# Substitutions in a minibinder against a Tumebacillus NIPSNAP domain-containing protein

The target was a NIPSNAP domain-containing protein from Tumebacillus, possibly a single domain of it, and the binder was an 84-residue minibinder.

Target sequence: MAVRGFFEYRIEDGKREDYIQLIAKLRAKRTQAGLENYSVSESIDQKNLVVETFLAPSMEEYRDVEAKLLKDPETVELLQTLDTYIVGGLARKRSGFLPN

Starting binder: MIDEILSKLDKSQIKEIDLIAALDEEGNLKLNILVLLEDEDGEESFYAIPLDVTKEKLKEILDEFEESGEYKVNGIGDEKKELQ

Folding the sequences together gives this model.
């Protein structure tokens, strides 16, 4: 069963330009590993509030994609850097999956 | 329209909805509808329903959520200000 995943978080003031460069690389990694319809959008009225959405063919395939990405040292470095850009770090990133 | 947007969710479990109008990297307007659900055991689930919208469609959706009153909805006032 296909699933739609999302991430939602706020970017620290002063990190927006760095974030834009970082998220382009992370998006490329995630789409190359198999996530589809990947979108990154920024709120028009809440400064630095970002929502990412994507599709995976199933929760199992999403877990396989995530496992592959976590074995990639470059992706791990990107995520560690992203942790420093997010208000409250990755622990404050909201996420969820909806059957599509 | 609300019923269709929320059709894949168990509406009886919906605790709260956040409405986030946003621009993607190409400048396309989206409405991200973030839905918090709570089941009978108190387990929370959180989902996003992204919609591609025009300003006119966004207004229709915001008006419908406001008129419904059925759900606890955040962001209606803020997003309506951005349409003006």
């Amino acid at each position: 069963m296909a699933v739609r995943g999302f991430f939602e978080y706020r970017i620290e003031d002063g990190k927006r330009e760095d974030y834009i460069q970082l998220i382009a690389k992370l998006r490329a990694k995630r789409t190359q590993a198999g996530l589809e319809n990947y979108s990154v959008s920024e709120s028009i009225d809440q400064k630095n509030l970002v929502v990412e959405t994507f599709l995976a063919p199933s929760m199992e395939e999403y877990r396989d994609v995530e496992a592959k990405l976590l074995k990639d040292p470059e992706t791990v470095e990107l995520l560690q850097t992203l942790d420093t850009y997010i208000v409250g770090g990755l622990a404050r990133k909201r996420s969820g999956f909806l059957p599509n | 329209m609300i019923d269709e947007i929320l059709s894949k969710l168990d509406k009886s479990q919906i605790k709260e909805i956040d409405l986030i109008a946003a621009l993607d990297e190409e400048g396309n307007l989206k409405l991200n509808i973030l839905v918090l659900l709570e089941d009978e055991d108190g387990e929370e689930s959180f989902y996003a329903i992204p919609l591609d919208v025009t300003k006119e469609k966004l207004k229709e959706i915001l008006d419908e959520f406001e008129e419904s009153g059925e759900y606890k909805v955040n962001g209606i006032g803020d997003e309506k200000k951005e349409l003006q």

The site lay mostly on the target's β-strands. It combined hydrophobic residues (F6, L49, V51, F97, L98) with small polar ones (S41, S43, T53) and charged ones (R4, E8, E42, R94), and it extended into a loop carrying I44 and D45. The binder met this surface with three strands, two loop regions and its third helix.

All structures and binding effects here were computed rather than measured, and they could be mistaken. Each trial was compared with the reference, meaning the best design up to that point.

## 1. I20Y

I20Y gave a far worse predicted binder. In the starting design, I20 on the binder's first strand rested against target S43 and L49. With tyrosine there, the complex could not be modelled reliably. The longer, rigid side chain may not have fitted the space that isoleucine occupied, and I20 was kept.

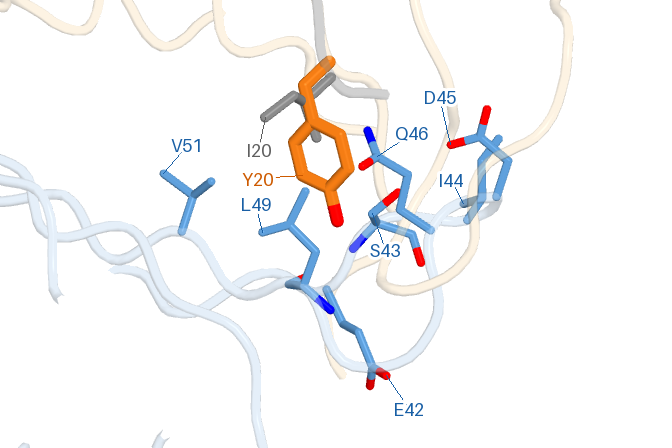
I20Y laid onto the earlier pose, with the old side chain in gray, the new one in orange and target residues, including S43, L49 and V51, in blue. Dashes in these pictures mark polar contacts in a single prediction; the text counts only contacts that most of the models share.

## 2. A22Y

For the A22Y variant, the computed verdict was strongly detrimental. Binder A22 lay against target S41 and E42, between two first-strand residues that hydrogen-bonded to the target backbone. No dependable binding arrangement emerged for the variant. An aromatic ring probably could not be accommodated where the chains ran so close, and the reference was unchanged.

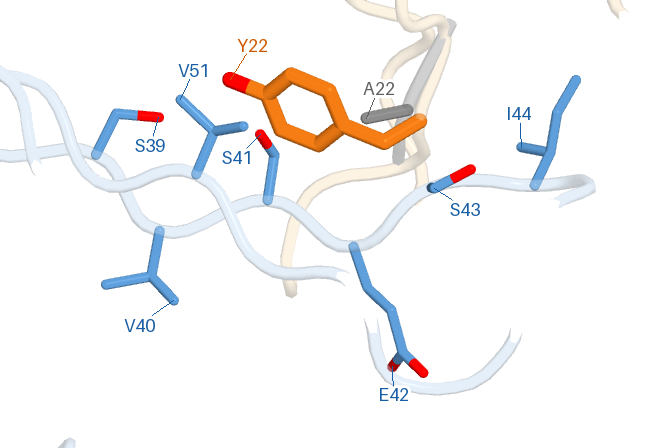
A22Y laid onto the earlier pose, with target S41, E42, S43 and V51.

## 3. L23Y

The main point about L23Y was that it greatly weakened the predicted interaction. Binder L23, also on the first strand, had formed a backbone hydrogen bond with target E42 and touched target I44. The variant could not be placed with confidence. Tyrosine offers the same backbone groups, so the likelier problem was the fit of its ring near I44. Leucine stayed.

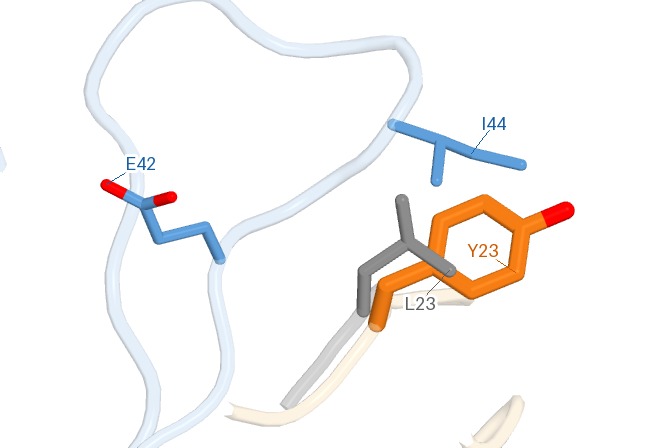
L23Y with target E42 and I44.

## 4. L34I

L34I in the binder was expected to raise affinity for the target. On the second strand, leucine had contacted target F6 and E8, whereas isoleucine contacted only F6. Elsewhere, binder I20 reached target V51 and binder D78 met target D45, although binder E25 lost its backbone hydrogen bond to target V40.

Isoleucine branches at the β-carbon and favors strand conformations, so it may have steadied the sheet while preserving the hydrophobic contact. The variant became the reference.

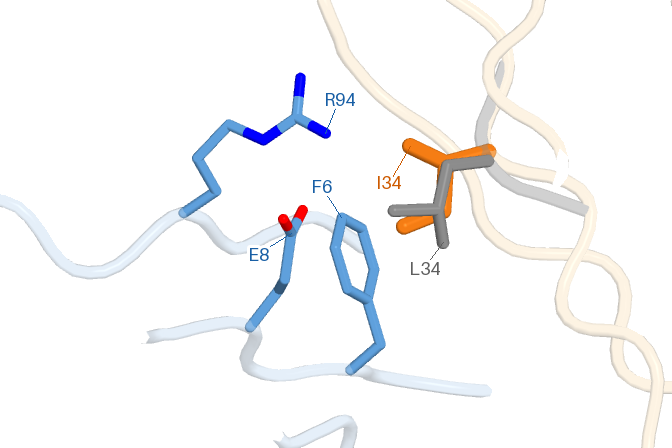
L34I with target F6, E8 and R94.

## 5. Y47A

Y47A produced a better predicted binder. Tyrosine on the binder's third strand had lain against target F97 and L98, and alanine retained only L98. Binder K8 picked up a contact with target N100, while binder D78 lost the one with target D45.

These contacts did not readily explain the gain, though removing the ring may have let the strand settle more comfortably against the target. Y47A was carried forward with L34I.

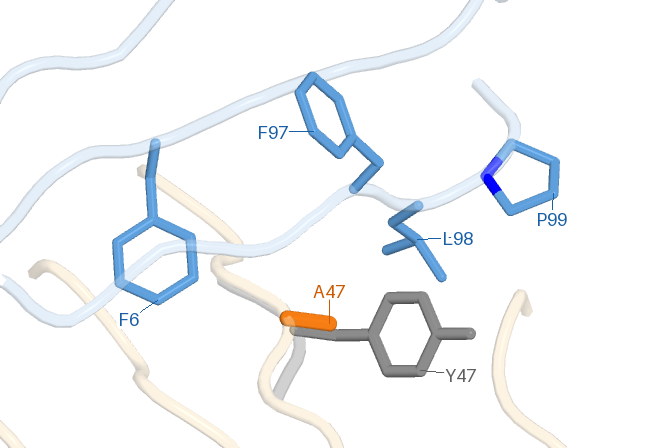
Y47A with target F6, F97, L98 and P99.

## 6. F46R

The computed verdict on F46R was beneficial. Like phenylalanine, arginine at this third-strand position contacted target F6 and R94, though it also brought a positive charge close to that of R94. In the binder's third helix, D78 regained contact with target D45, and E79 formed a backbone-mediated hydrogen bond to the same residue.

Arginine's aliphatic stem may have preserved the packing while its polar tip suited a partly exposed position. F46R joined the reference.

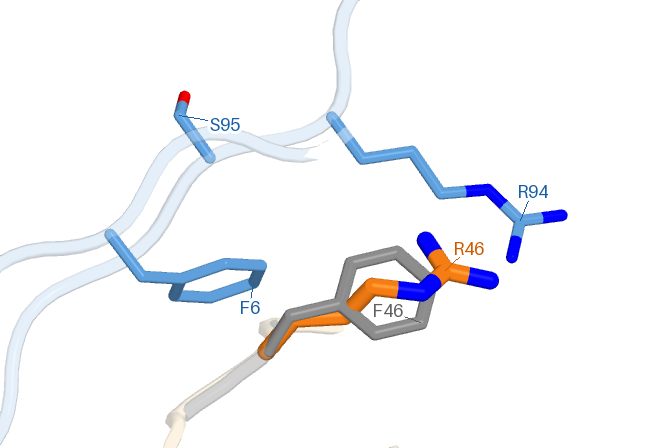
F46R with target F6, R94 and S95.

## 7. R46D

The finding for R46D was that it left the predicted interaction about the same. Aspartate still touched target F6 and R94, and it replaced the like-charge pairing with a salt bridge to R94. Binder I34 also reached that arginine, while binder D78 lost contact with target D45.

Opposite charges fared alike, which suggested that polarity mattered more here than the sign of the charge. The reference retained R46.

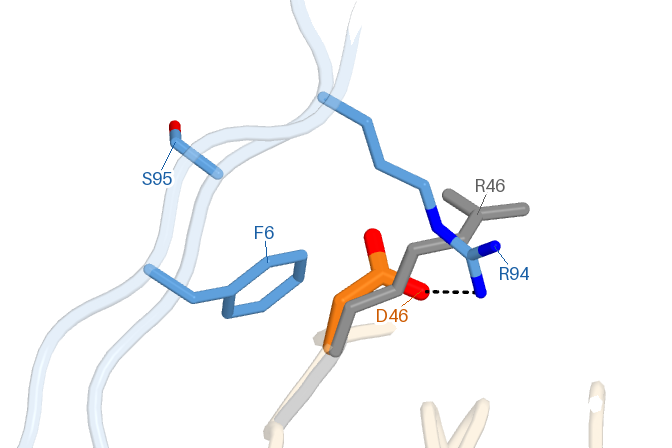
R46D with target F6, R94 and S95.

## 8. A48W

A48W was expected to lower affinity sharply. Alanine on the binder's third strand had sat against target F6, and the tryptophan variant yielded no trustworthy model of the complex. Aromatic rings can pack well together, but a space suited to a methyl group probably had no room for an indole. The substitution was dropped.

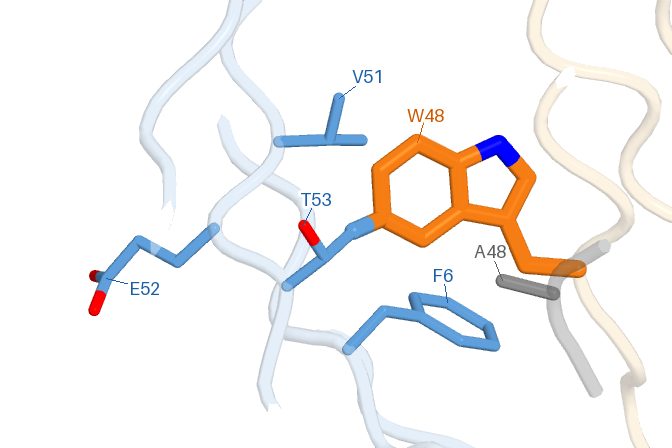
A48W with target F6, V51, E52 and T53.

## 9. K8W

K8W made a much worse predicted binder. Lysine in this binder loop had touched only target N100, whereas tryptophan also reached target R4 and L98. At the same time, binder L9, E25 and P50 lost their contacts with target L98, V40 and R4, respectively.

The large ring appeared to compete for surface that other binder residues already covered, so its wider reach came at their expense. K8 remained.

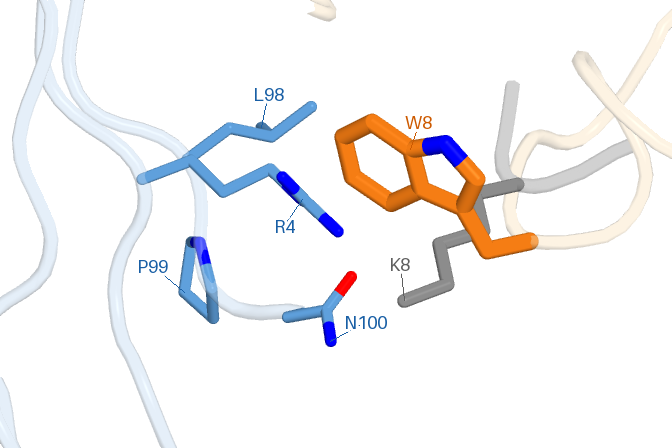
K8W with target R4, L98, P99 and N100.

## 10. I34D

For I34D, the predicted effect was severely detrimental. Isoleucine on the binder's second strand had supplied a hydrophobic partner for target F6, and with aspartate no convincing bound structure was obtained. Aspartate is a poor strand former and is costly to bury, and it might also have been repelled by nearby target E8. I34 was retained.

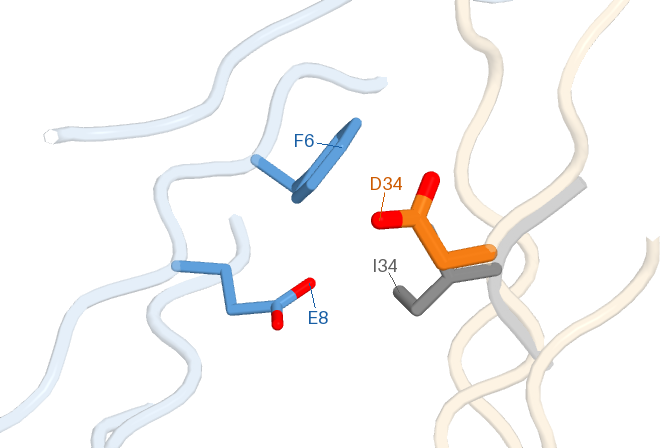
I34D laid onto the earlier pose, with target F6 and E8.

## 11. A22Y

The result for A22Y, now on the L34I/F46R/Y47A background, was that it again greatly weakened the predicted interaction. Binder A22 still lay against target S41 and E42 in the reference, and the variant again lacked a well-defined placement. The substitutions on the other strands had apparently made no room here, and alanine stayed.

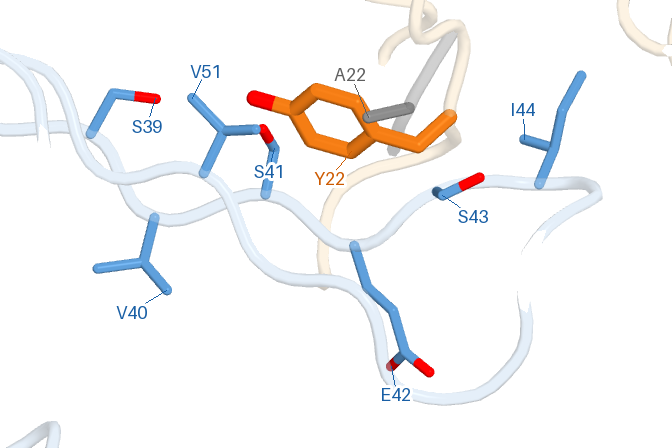
A22Y laid onto the earlier pose, with target S39 through I44 and V51.

## 12. K8G

K8G in the binder was expected to lower affinity. The loop lysine had contacted target N100, while glycine made no consistent contact with the target. Losing the side chain and loosening the backbone could both have contributed. The penalty was milder than with tryptophan, but lysine outperformed both replacements and was kept.

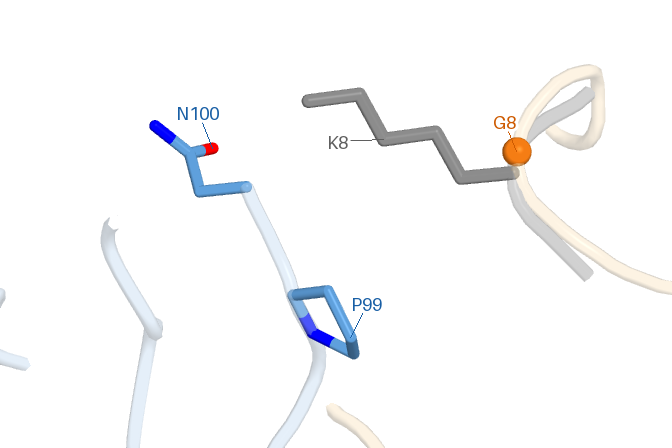
K8G with target P99 and N100.

## 13. I20K

I20K yielded a far poorer predicted binder. In the reference, binder I20 contacted target S43, L49 and V51, and the lysine variant could not be positioned reliably. A charged amine would probably have shed water without compensation on this largely nonpolar patch. Together with I20Y, the result suggested a need for a compact hydrophobic side chain, and the reference stood.

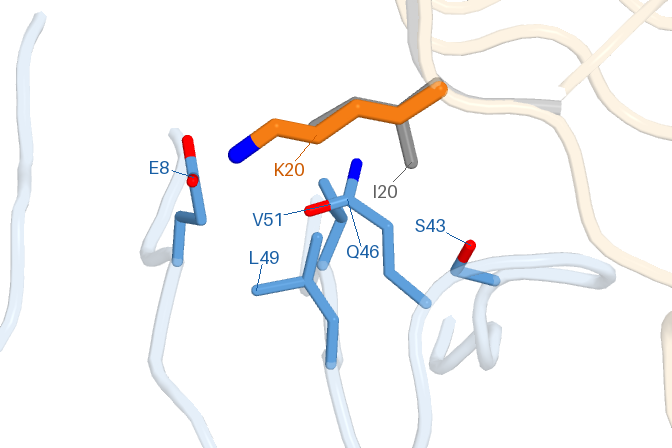
I20K laid onto the earlier pose, with target E8, S43, L49 and V51.

## 14. N32Y

The computed verdict on N32Y was highly detrimental. Asparagine on the binder's second strand had hydrogen-bonded to target S41 and touched target V51. Tyrosine kept V51 and reached target T53, but the hydrogen bond disappeared. Binder P50 lost target T53, binder K8 lost target N100, and the charge of binder D78 no longer sat near target D45.

The ring seemed to sacrifice a well-placed polar interaction while displacing a neighbor. N32 was kept.

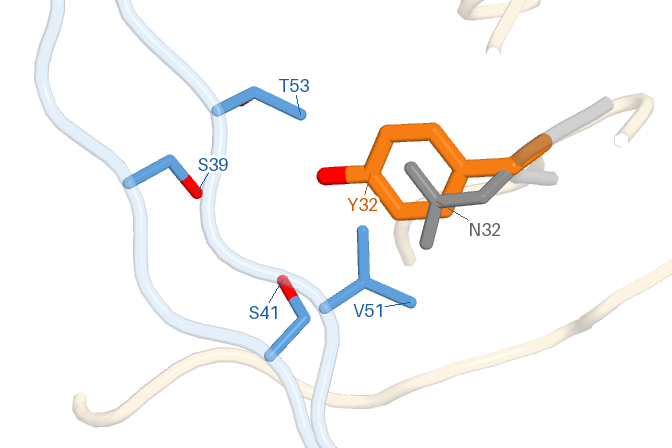
N32Y with target S39, S41, V51 and T53.

## 15. E79I

The main point about E79I was that it strengthened the predicted interaction. Glutamate in the binder's third helix had made a backbone-mediated hydrogen bond to target D45, but it also held a negative charge near that aspartate. Isoleucine only grazed target I44 and D45. Elsewhere, binder I20 gained contact with target E8, and binder E25 lost contact with target V40.

With so little packing by the new side chain, relief of charge repulsion was a plausible explanation. E79I entered the reference.

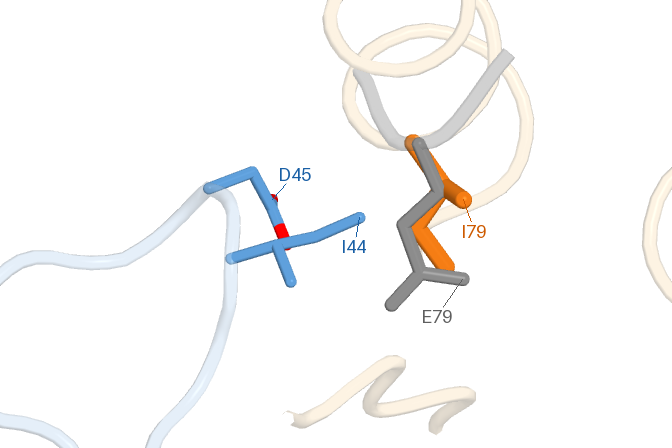
E79I with target I44 and D45.

## 16. E82K

E82K was expected to leave affinity essentially intact. Glutamate and lysine at this position in the binder's third helix both lay against target I44 and D45. The reversed charge formed no salt bridge with D45, so the contact may have depended on the aliphatic stem that both residues share. The reference kept E82.

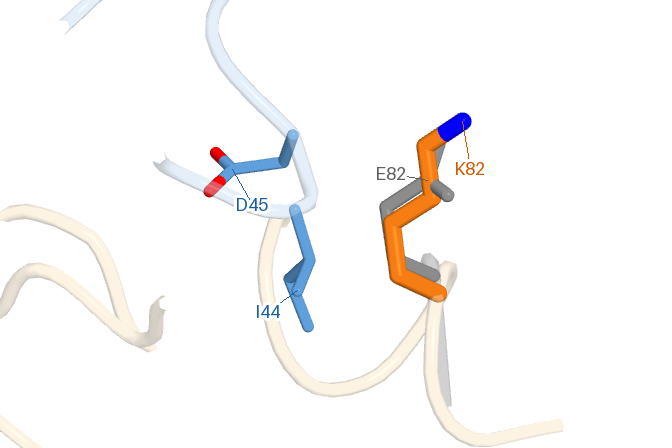
E82K with target I44 and D45.

## 17. A22L

A22L gave a much weaker predicted binder. Leucine preserved alanine's contacts with target S41 and E42 and extended to target S43 and V51. Its first-strand neighbor, binder I20, lost those same two partners as well as target E8.

Leucine appeared to crowd I20 out of its place. Since tyrosine had also fared badly, size was the likely limit at position 22, and A22 was retained.

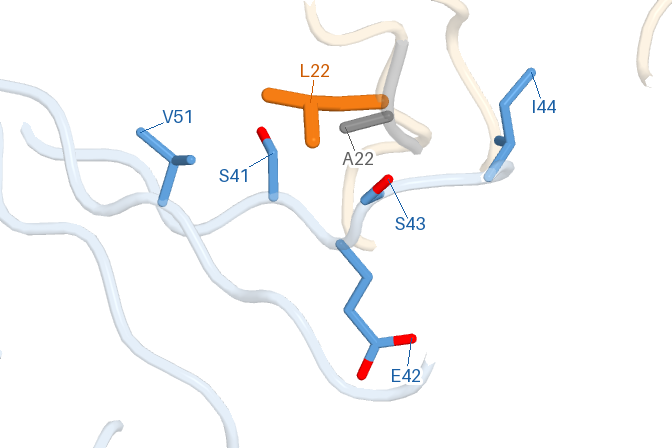
A22L with target S41, E42, S43, I44 and V51.

## Final design and interface preferences

The best design was L34I/F46R/Y47A/E79I. It was predicted to bind far better than the starting design, and its interface was modelled with confidence.

Final binder: MIDEILSKLDKSQIKEIDLIAALDEEGNLKLNIIVLLEDEDGEESRAAIPLDVTKEKLKEILDEFEESGEYKVNGIGDIKKELQ

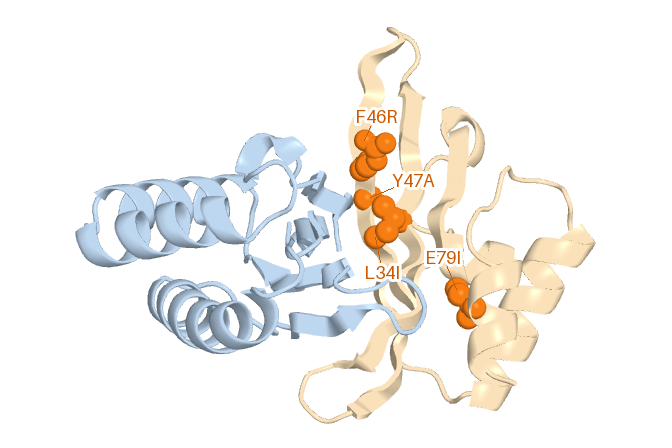
The whole final complex, with the target in pale blue, the binder in pale orange and the side chains that differ from the start as orange spheres.

The predictions favored a close fit between the strands of the two proteins. Binder A21, L23 and R46 formed backbone hydrogen bonds with target I44, E42 and F97, respectively. Around these, the preferred binder side chains were aliphatic: I20 against target L49 and V51, L23 against target I44, and I34 against target F6. Alanine was favored at binder positions 22, 47 and 48, and asparagine at 32, where it hydrogen-bonded to target S41. Binder D18 and E25 formed salt bridges with target R94 and R27, but their contributions were not tested.

Charge preferences depended on location. Binder position 46 accepted arginine or aspartate, position 82 accepted glutamate or lysine, and position 79 did better with neutral isoleucine than with an acid beside target D45. The predictions argued against the charged residues tried at binder positions 20 and 34, and against replacing K8 with glycine. Most consistently, they disfavored added bulk at binder positions 8, 20, 22, 23, 32 and 48, where larger side chains either cost neighboring residues their contacts or left no reliable model of the complex.